# Tuning a minibinder against the protease Prp

The surface this binder covers on Prp, a ribosomal processing cysteine protease from Erysipelotrichaceae, consists of a helix, the strands alongside it and a pair of loops. It mixes hydrophobic patches with polar and acidic side chains. The starting design, a 66-residue minibinder, laid its N-terminal loop and three helices across it.

Target sequence: MVRVNIGISGDLIQSVTVKGHACSGEYGQDLVCAGVSSIMTGALNALDILFPGQCRLRMADNCMEAAAETGNEQLQAVLRTIVIQLETMEEGFPDNIKVIRKEV

Starting binder: SKDSIPFAALYYLGDRYQKSKDPAEKRAAARTAFALARALKKIDAKNGGPLTPEINDILKYYFPDQ

Structure prediction before any mutation:
């Protein structure tokens, strides 16, 4: 199961954290893990290019994370876009990915 | 590990590259995998590069002629 935690403060997205162990070898799980990996790789790259120094971008063996360090409105639009992409995956594969919003 | 989210797309594309009999699919899988790996390594370098050795090992294993 891929787990997505969206850190919210009021109307602002503070962080997008993706955790999970990919794939027991089943097609649906492998596809979701690859799709989420691609979304988050592209997202971290885009945030680095478009908003240098405005995000904390982290990767670890089981985690990819982007966290906003400024109140930039264009940054919020990109973070919302990333969340919508992850939610689009959840809609297609509800057994393989779960998106949770949590007040921080 | 092949089960980790940062690496999942690379493993998937590597598996497609190895199993496909279609030269166009193999080229697309390799091209996409190397593009994703470049982005991952750039971000990883900002954190000291702890994942870069595994990223490179995946590429070498699945795409030895690239």
């Amino acid at each position: 199961m891929v787990r997505v935690n969206i850190g919210i403060s009021g109307d602002l997205i503070q962080s997008v954290t993706v955790k999970g162990h990919a794939c027991s070898g089943e097609y649906g799980q492998d596809l979701v893990c690859a799709g989420v990996s691609s979304i988050m790789t592209g997202a971290l790259n885009a945030l680095d290019i478009l908003f240098p120094g405005q995000c904390r971008l982290r990767m670890a063996d089981n985690c990819m994370e982007a966290a906003a360090e400024t109140g930039n409105e264009q940054l919020q639009a990109v973070l919302r876009t990333i969340v919508i992409q992850l939610e689009t995956m959840e809609e297609g594969f509800p057994d393989n990915i779960k998106v949770i919003r949590k007040e921080v | 590990s092949k089960d980790s989210i940062p690496f999942a797309a690379l493993y998937y594309l590597g598996d497609r590259y190895q199993k496909s009999k279609d030269p166009a699919e193999k080229r697309a899988a390799a091209r996409t995998a190397f593009a994703l790996a470049r982005a991952l390594k750039k971000i990883d370098a900002k954190n000291g590069g702890p994942l870069t050795p595994e990223i490179n090992d995946i590429l070498k294993y699945y795409f030895p002629d690239q």

All structures and binding effects here came from computational prediction, and none was measured in a laboratory. Each variant was built on the best design so far, called the parent. Substitutions always refer to the binder and came in pairs, so their individual effects can only be inferred.

## F7T and N47F

The F7T/N47F variant showed greatly reduced predicted binding. It could not be placed reliably on Prp, and the parent stayed. Binder F7 had only grazed the target, while N47, in helix 2, had hydrogen-bonded to the backbone of target L57. Phenylalanine's side chain cannot make that bond, which may have contributed.

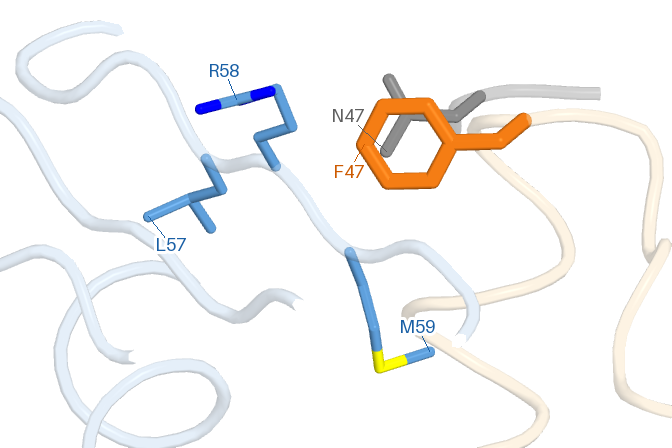
N47F near target L57, R58 and M59, with the old side chain gray, the new one orange and target residues blue. Each close-up shows one of several predicted models, with close polar atoms joined by dashes; the text counts only contacts that most of the models share.

## D3N and I5M

D3N with I5M yielded a binder predicted to grip Prp more firmly than the parent. In the binder's N-terminal loop, N3 still touched target A22 but lost the backbone hydrogen bond to it. M5 traded target V2, V18 and G20 for V36, S37 and C63, kept C33 and M64, and formed a backbone hydrogen bond with N62. Flexible methionine plausibly suited this largely hydrophobic pocket, though removing D3's charge could also have helped. Both substitutions were carried forward.

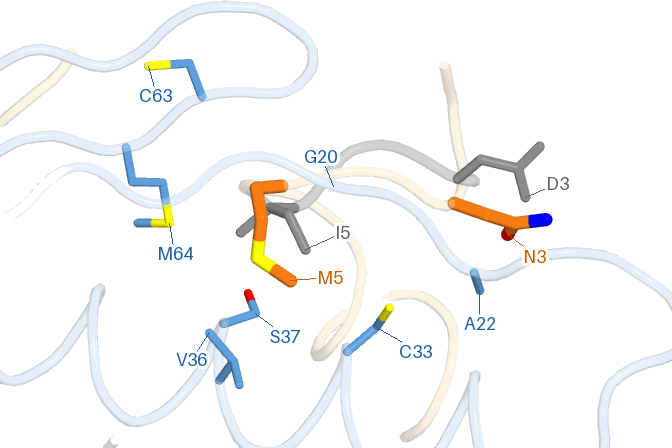
I5M and D3N with target G20, A22, C33, V36, S37, C63 and M64.

## Y12L and D44E

Y12L and D44E probably left the binder holding Prp far less tightly, according to the prediction, and were dropped. L12, in helix 1, touched target L31 and A34 just as tyrosine had, and the longer E44 in helix 2 reached target M59. These contacts hardly explain the decline, although farther away the binder's loop lost hydrogen bonds to target D61 and N62.

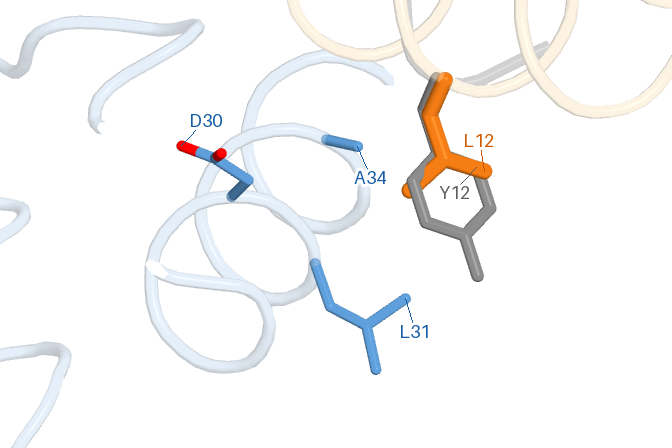
Y12L beside target D30, L31 and A34.

## A8G and L40P

The A8G/L40P variant showed much weaker predicted binding, with no dependable docked structure, and was discarded. Binder A8 had rested against target C33, and L40 against T41 and M59. Glycine makes a helix floppier and proline interrupts its backbone hydrogen bonds, so the pair may have unsettled helices 1 and 2.

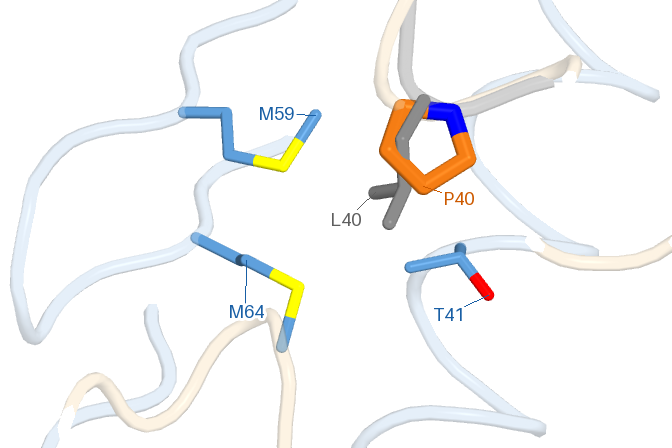
L40P with target T41, M59 and M64.

## S4D and P6R

S4D with P6R yielded a binder expected to grip more firmly, and it became the parent. Proline at loop position 6 had touched target M59 and M64. Arginine lay along M59, A60 and D61, hydrogen-bonded to the A60 backbone and formed a salt bridge with D61. Its long stem and positive tip seem well matched to a greasy patch ending in an acid.

Binder D4 swapped serine's hydrogen bond to target D61 for one to the N62 backbone, at the price of placing like charges close together. Binder M5 also shifted, reaching target V2 and V18.

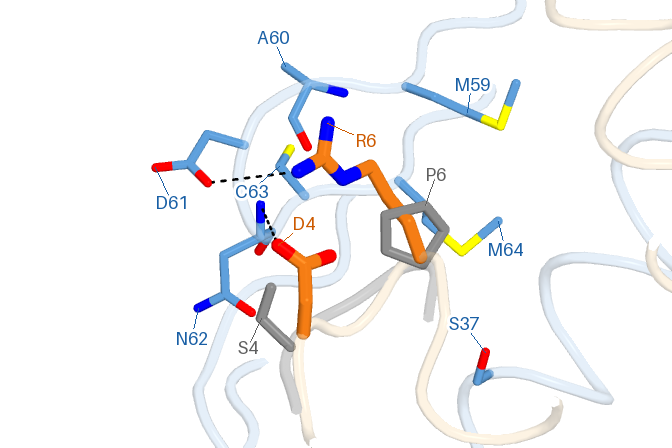
P6R and S4D with target S37 and the stretch from M59 to M64.

## L36Y and L51K

L36Y and L51K probably loosened binding, as modelled, so the parent remained. Y36, in helix 2, kept leucine's contact with target T41 and added a hydrogen bond to S38. K51, in helix 3, still touched target M59 and added a salt bridge with D61. Meanwhile, binder D4 and M5 lost their hydrogen bonds to target N62. New polar contacts must repay the cost of shedding water, and these may not have done so.

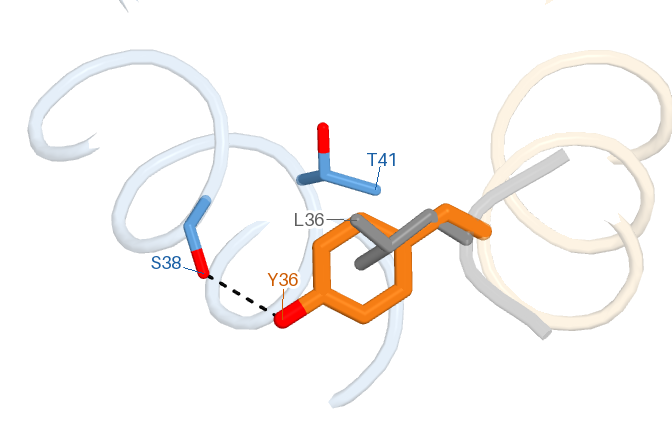
L36Y next to target S38 and T41.

## M5Q and R6Y

The M5Q/R6Y variant showed sharply reduced predicted binding and was set aside. Binder Q5 hydrogen-bonded to the backbone of target C33, but of methionine's packing partners it kept only V18. Y6 spread across the target's M59–M64 region and bonded to the N62 backbone, giving up the D61 salt bridge. A polar amide in a hydrophobic pocket and the missing charge pair are both plausible causes.

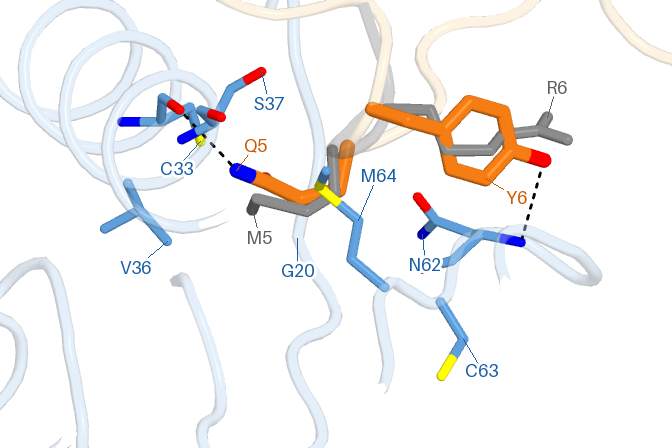
M5Q and R6Y with target G20, C33, V36, S37, N62, C63 and M64.

## A39N and K42F

A39N with K42F yielded a binder predicted to grip far less firmly than the parent, which stayed. In helix 2, N39 added a hydrogen bond to target N45, which alanine had simply rested against. F42, however, only brushed target N45 and D48, where lysine had made a hydrogen bond and a salt bridge. An aromatic ring likely had little to offer this polar patch.

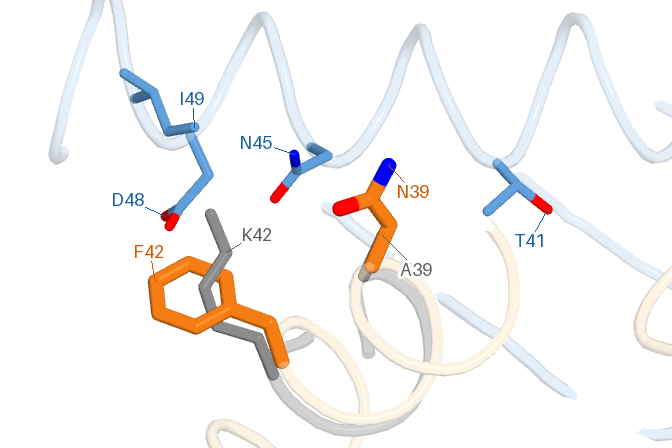
K42F and A39N with target T41, N45, D48 and I49.

## R6K and I43V

R6K and I43V probably left the binder attached less tightly in the model, and neither was kept. Binder K6 preserved the hydrogen bond to the target's A60 backbone but made no salt bridge with D61, despite its positive charge. V43, in helix 2, kept target L44 and M59 but lost isoleucine's contacts with D48 and L57. These conservative substitutions may each have sacrificed useful reach.

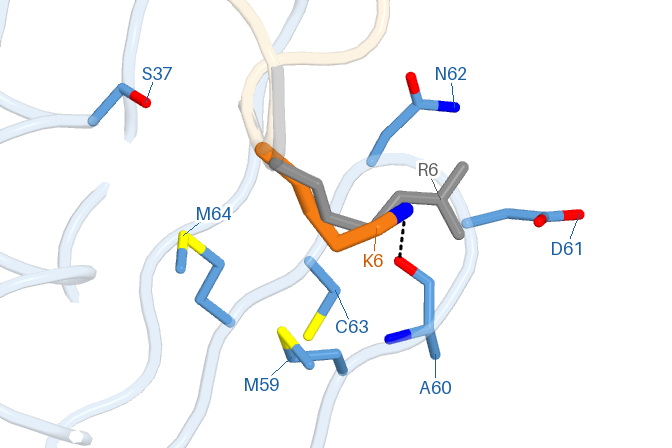
R6K with target S37 and residues M59 through M64.

## D4G and L51R

The D4G/L51R variant showed a large drop in predicted binding and went no further. Binder G4 escaped the like charge of target D61, but lost aspartate's packing and hydrogen bond with N62. R51 exchanged leucine's contact with target M59 for a salt bridge with D61. As with L51K, offering that acid another positive partner brought no net gain, and glycine may also have made the loop too mobile.

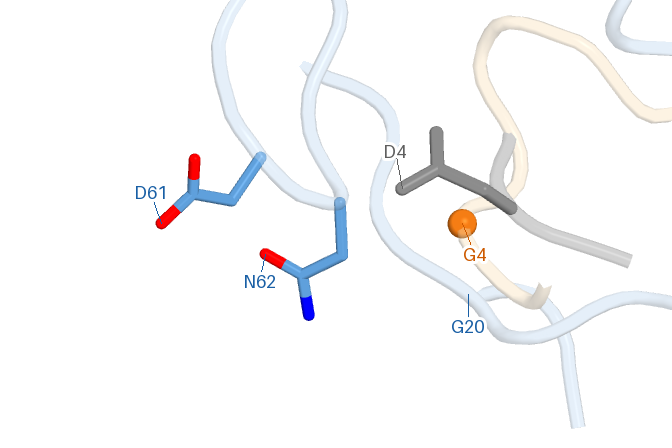
D4G near target G20, D61 and N62.

## N3D and R6I

N3D with R6I yielded a binder expected to grip less firmly, leaving the parent in place. Binder D3 regained its backbone hydrogen bond with target A22. I6 packed against target M59, A60, C63 and M64, and its backbone bonded to S37, but arginine's bonds to A60 and D61 were gone. Hydrophobic packing may have been an incomplete substitute for them.

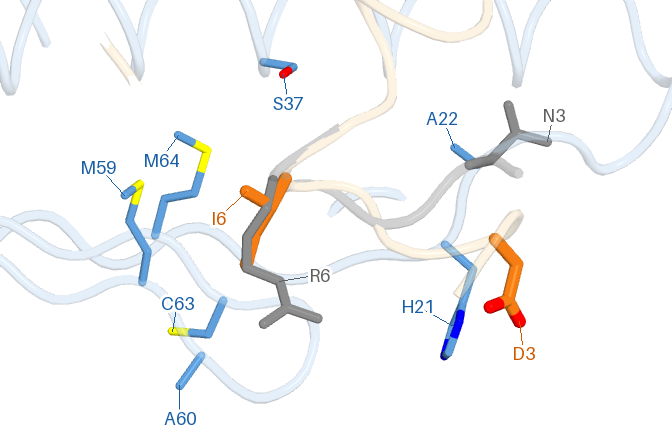
R6I and N3D with target H21, A22, S37, M59, A60, C63 and M64.

## F7N and K46E

F7N and K46E probably weakened binding greatly, by the model's estimate, and were not retained. Binder N7 only skimmed target S37, as phenylalanine had. In helix 2, K46E replaced a salt bridge to target D48 with neighboring negative charges. Repulsion is the readier explanation, though losing the ring at position 7 could have affected the binder's own structure.

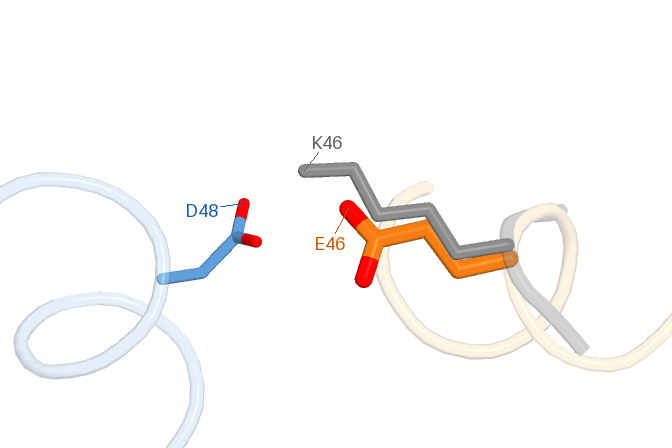
K46E beside target D48.

## A8L and K42H

The A8L/K42H variant showed far poorer predicted binding and no trustworthy placement on Prp, so the parent stood. Leucine may have been too bulky where binder A8 met target C33. Histidine, shorter than lysine and mostly uncharged, was unlikely to reproduce K42's bonds to target N45 and D48.

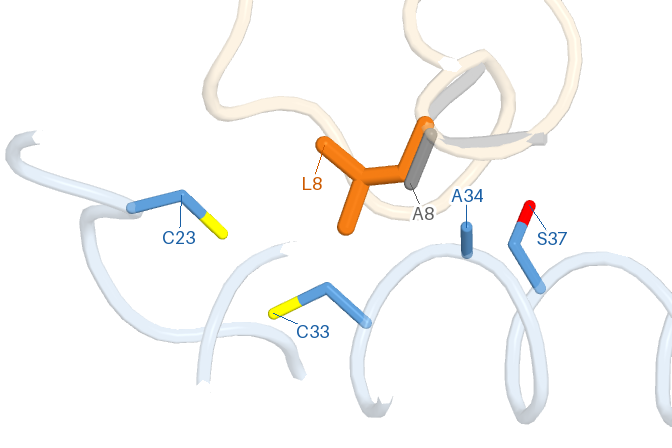
A8L with target C23, C33, A34 and S37.

## D4E and A39P

D4E with A39P yielded a binder predicted to grip much less firmly, and it was dropped. Binder E4 kept aspartate's charge but lost the hydrogen bond to target N62, making only glancing contacts. P39 touched target T41 as well as N45, while binder L36 lost T41. Proline may have distorted helix 2.

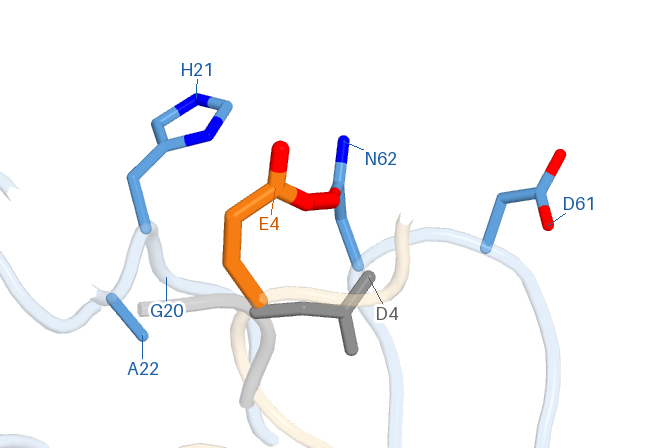
D4E with target G20, H21, A22, D61 and N62.

## N3D and M5F

N3D and M5F probably left the binder holding less tightly, as computed, and the parent was kept. Binder D3 hydrogen-bonded to target H21 and the A22 backbone. F5 retained most of methionine's packing, swapping target V2 for G20, but positions 4 and 5 lost their hydrogen bonds to N62. The rigid ring may have fitted awkwardly, or the charge at position 3 may have hurt; the contacts do not settle it.

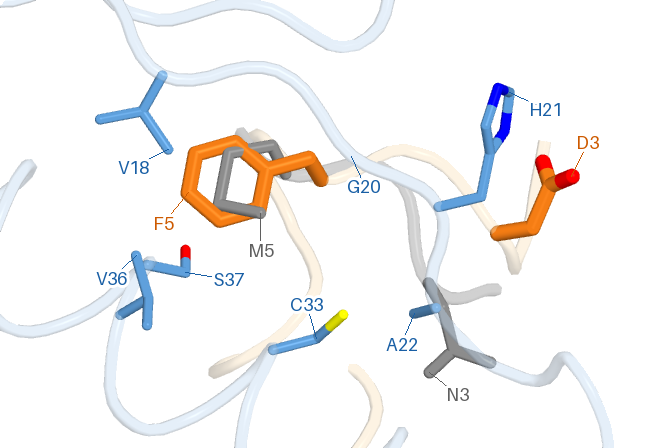
M5F and N3D with target V18, G20, H21, A22, C33, V36 and S37.

## M5I and F7Y

The M5I/F7Y variant showed improved predicted binding, and both substitutions were kept. Restored in the altered loop, binder I5 gave up target V2 but added C33 and C63 while retaining V18, V36, S37, N62 and M64. Binder N3 also reached target C33. Y7 merely grazed S37, like its predecessor, so snugger packing around I5 is the more visible explanation. Positions 4 and 5 lost their hydrogen bonds to target N62 here too, suggesting that these were dispensable.

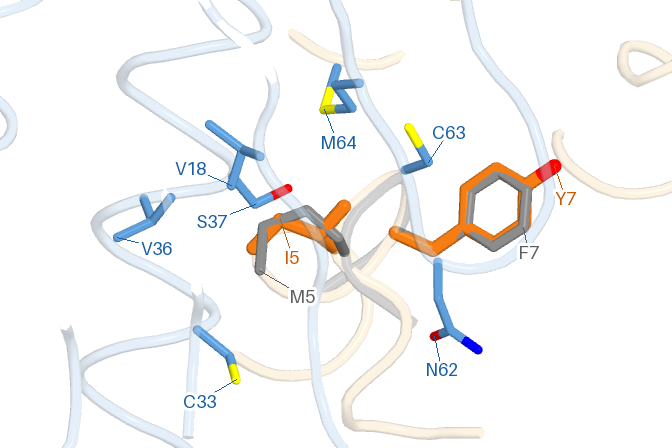
M5I and F7Y with target V18, C33, V36, S37, N62, C63 and M64.

## The resulting design

That variant was the best overall, with a confidently modelled interface and far stronger predicted binding than the start. Its net substitutions were D3N, S4D, P6R and F7Y.

Final binder: SKNDIRYAALYYLGDRYQKSKDPAEKRAAARTAFALARALKKIDAKNGGPLTPEINDILKYYFPDQ

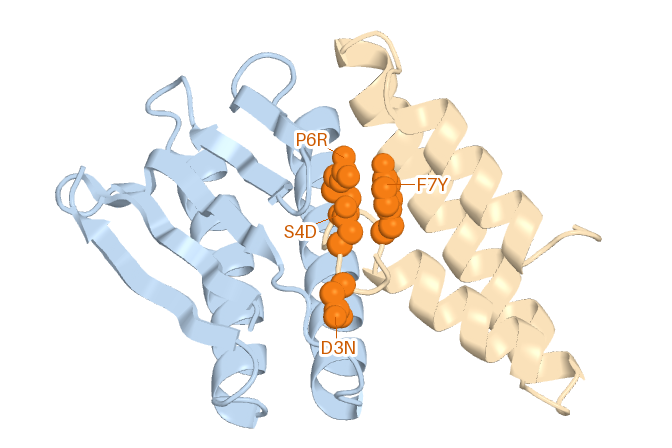
The whole final complex, with Prp pale blue, the binder pale orange and side chains that differ from the start as orange spheres.

## What Prp wants from a binder

In the binder's loop, the predictions favored a hydrophobic, non-aromatic side chain at position 5, among target V18, C33, V36 and M64. At position 6 they favored arginine, which both lay along target M59 and paired with D61. Asparagine at 3, aspartate at 4 and an aromatic ring at 7 accompanied the best results, though none was tested alone.

Along the helices, the favored designs kept lysines at 42 and 46 facing target D48, and small alanines at 8 and 39. Binder Y12 covered target L31 and A34, L36 and L40 met T41, and I43 and L51 packed against M59.

The predictions argued against variants that put proline or glycine in these helices, a polar side chain at 5, an acid opposite target D48, or a positive charge at 51. Extra hydrogen bonds and salt bridges often appeared in variants with weaker predicted binding, so each needs weighing against the contacts it displaces.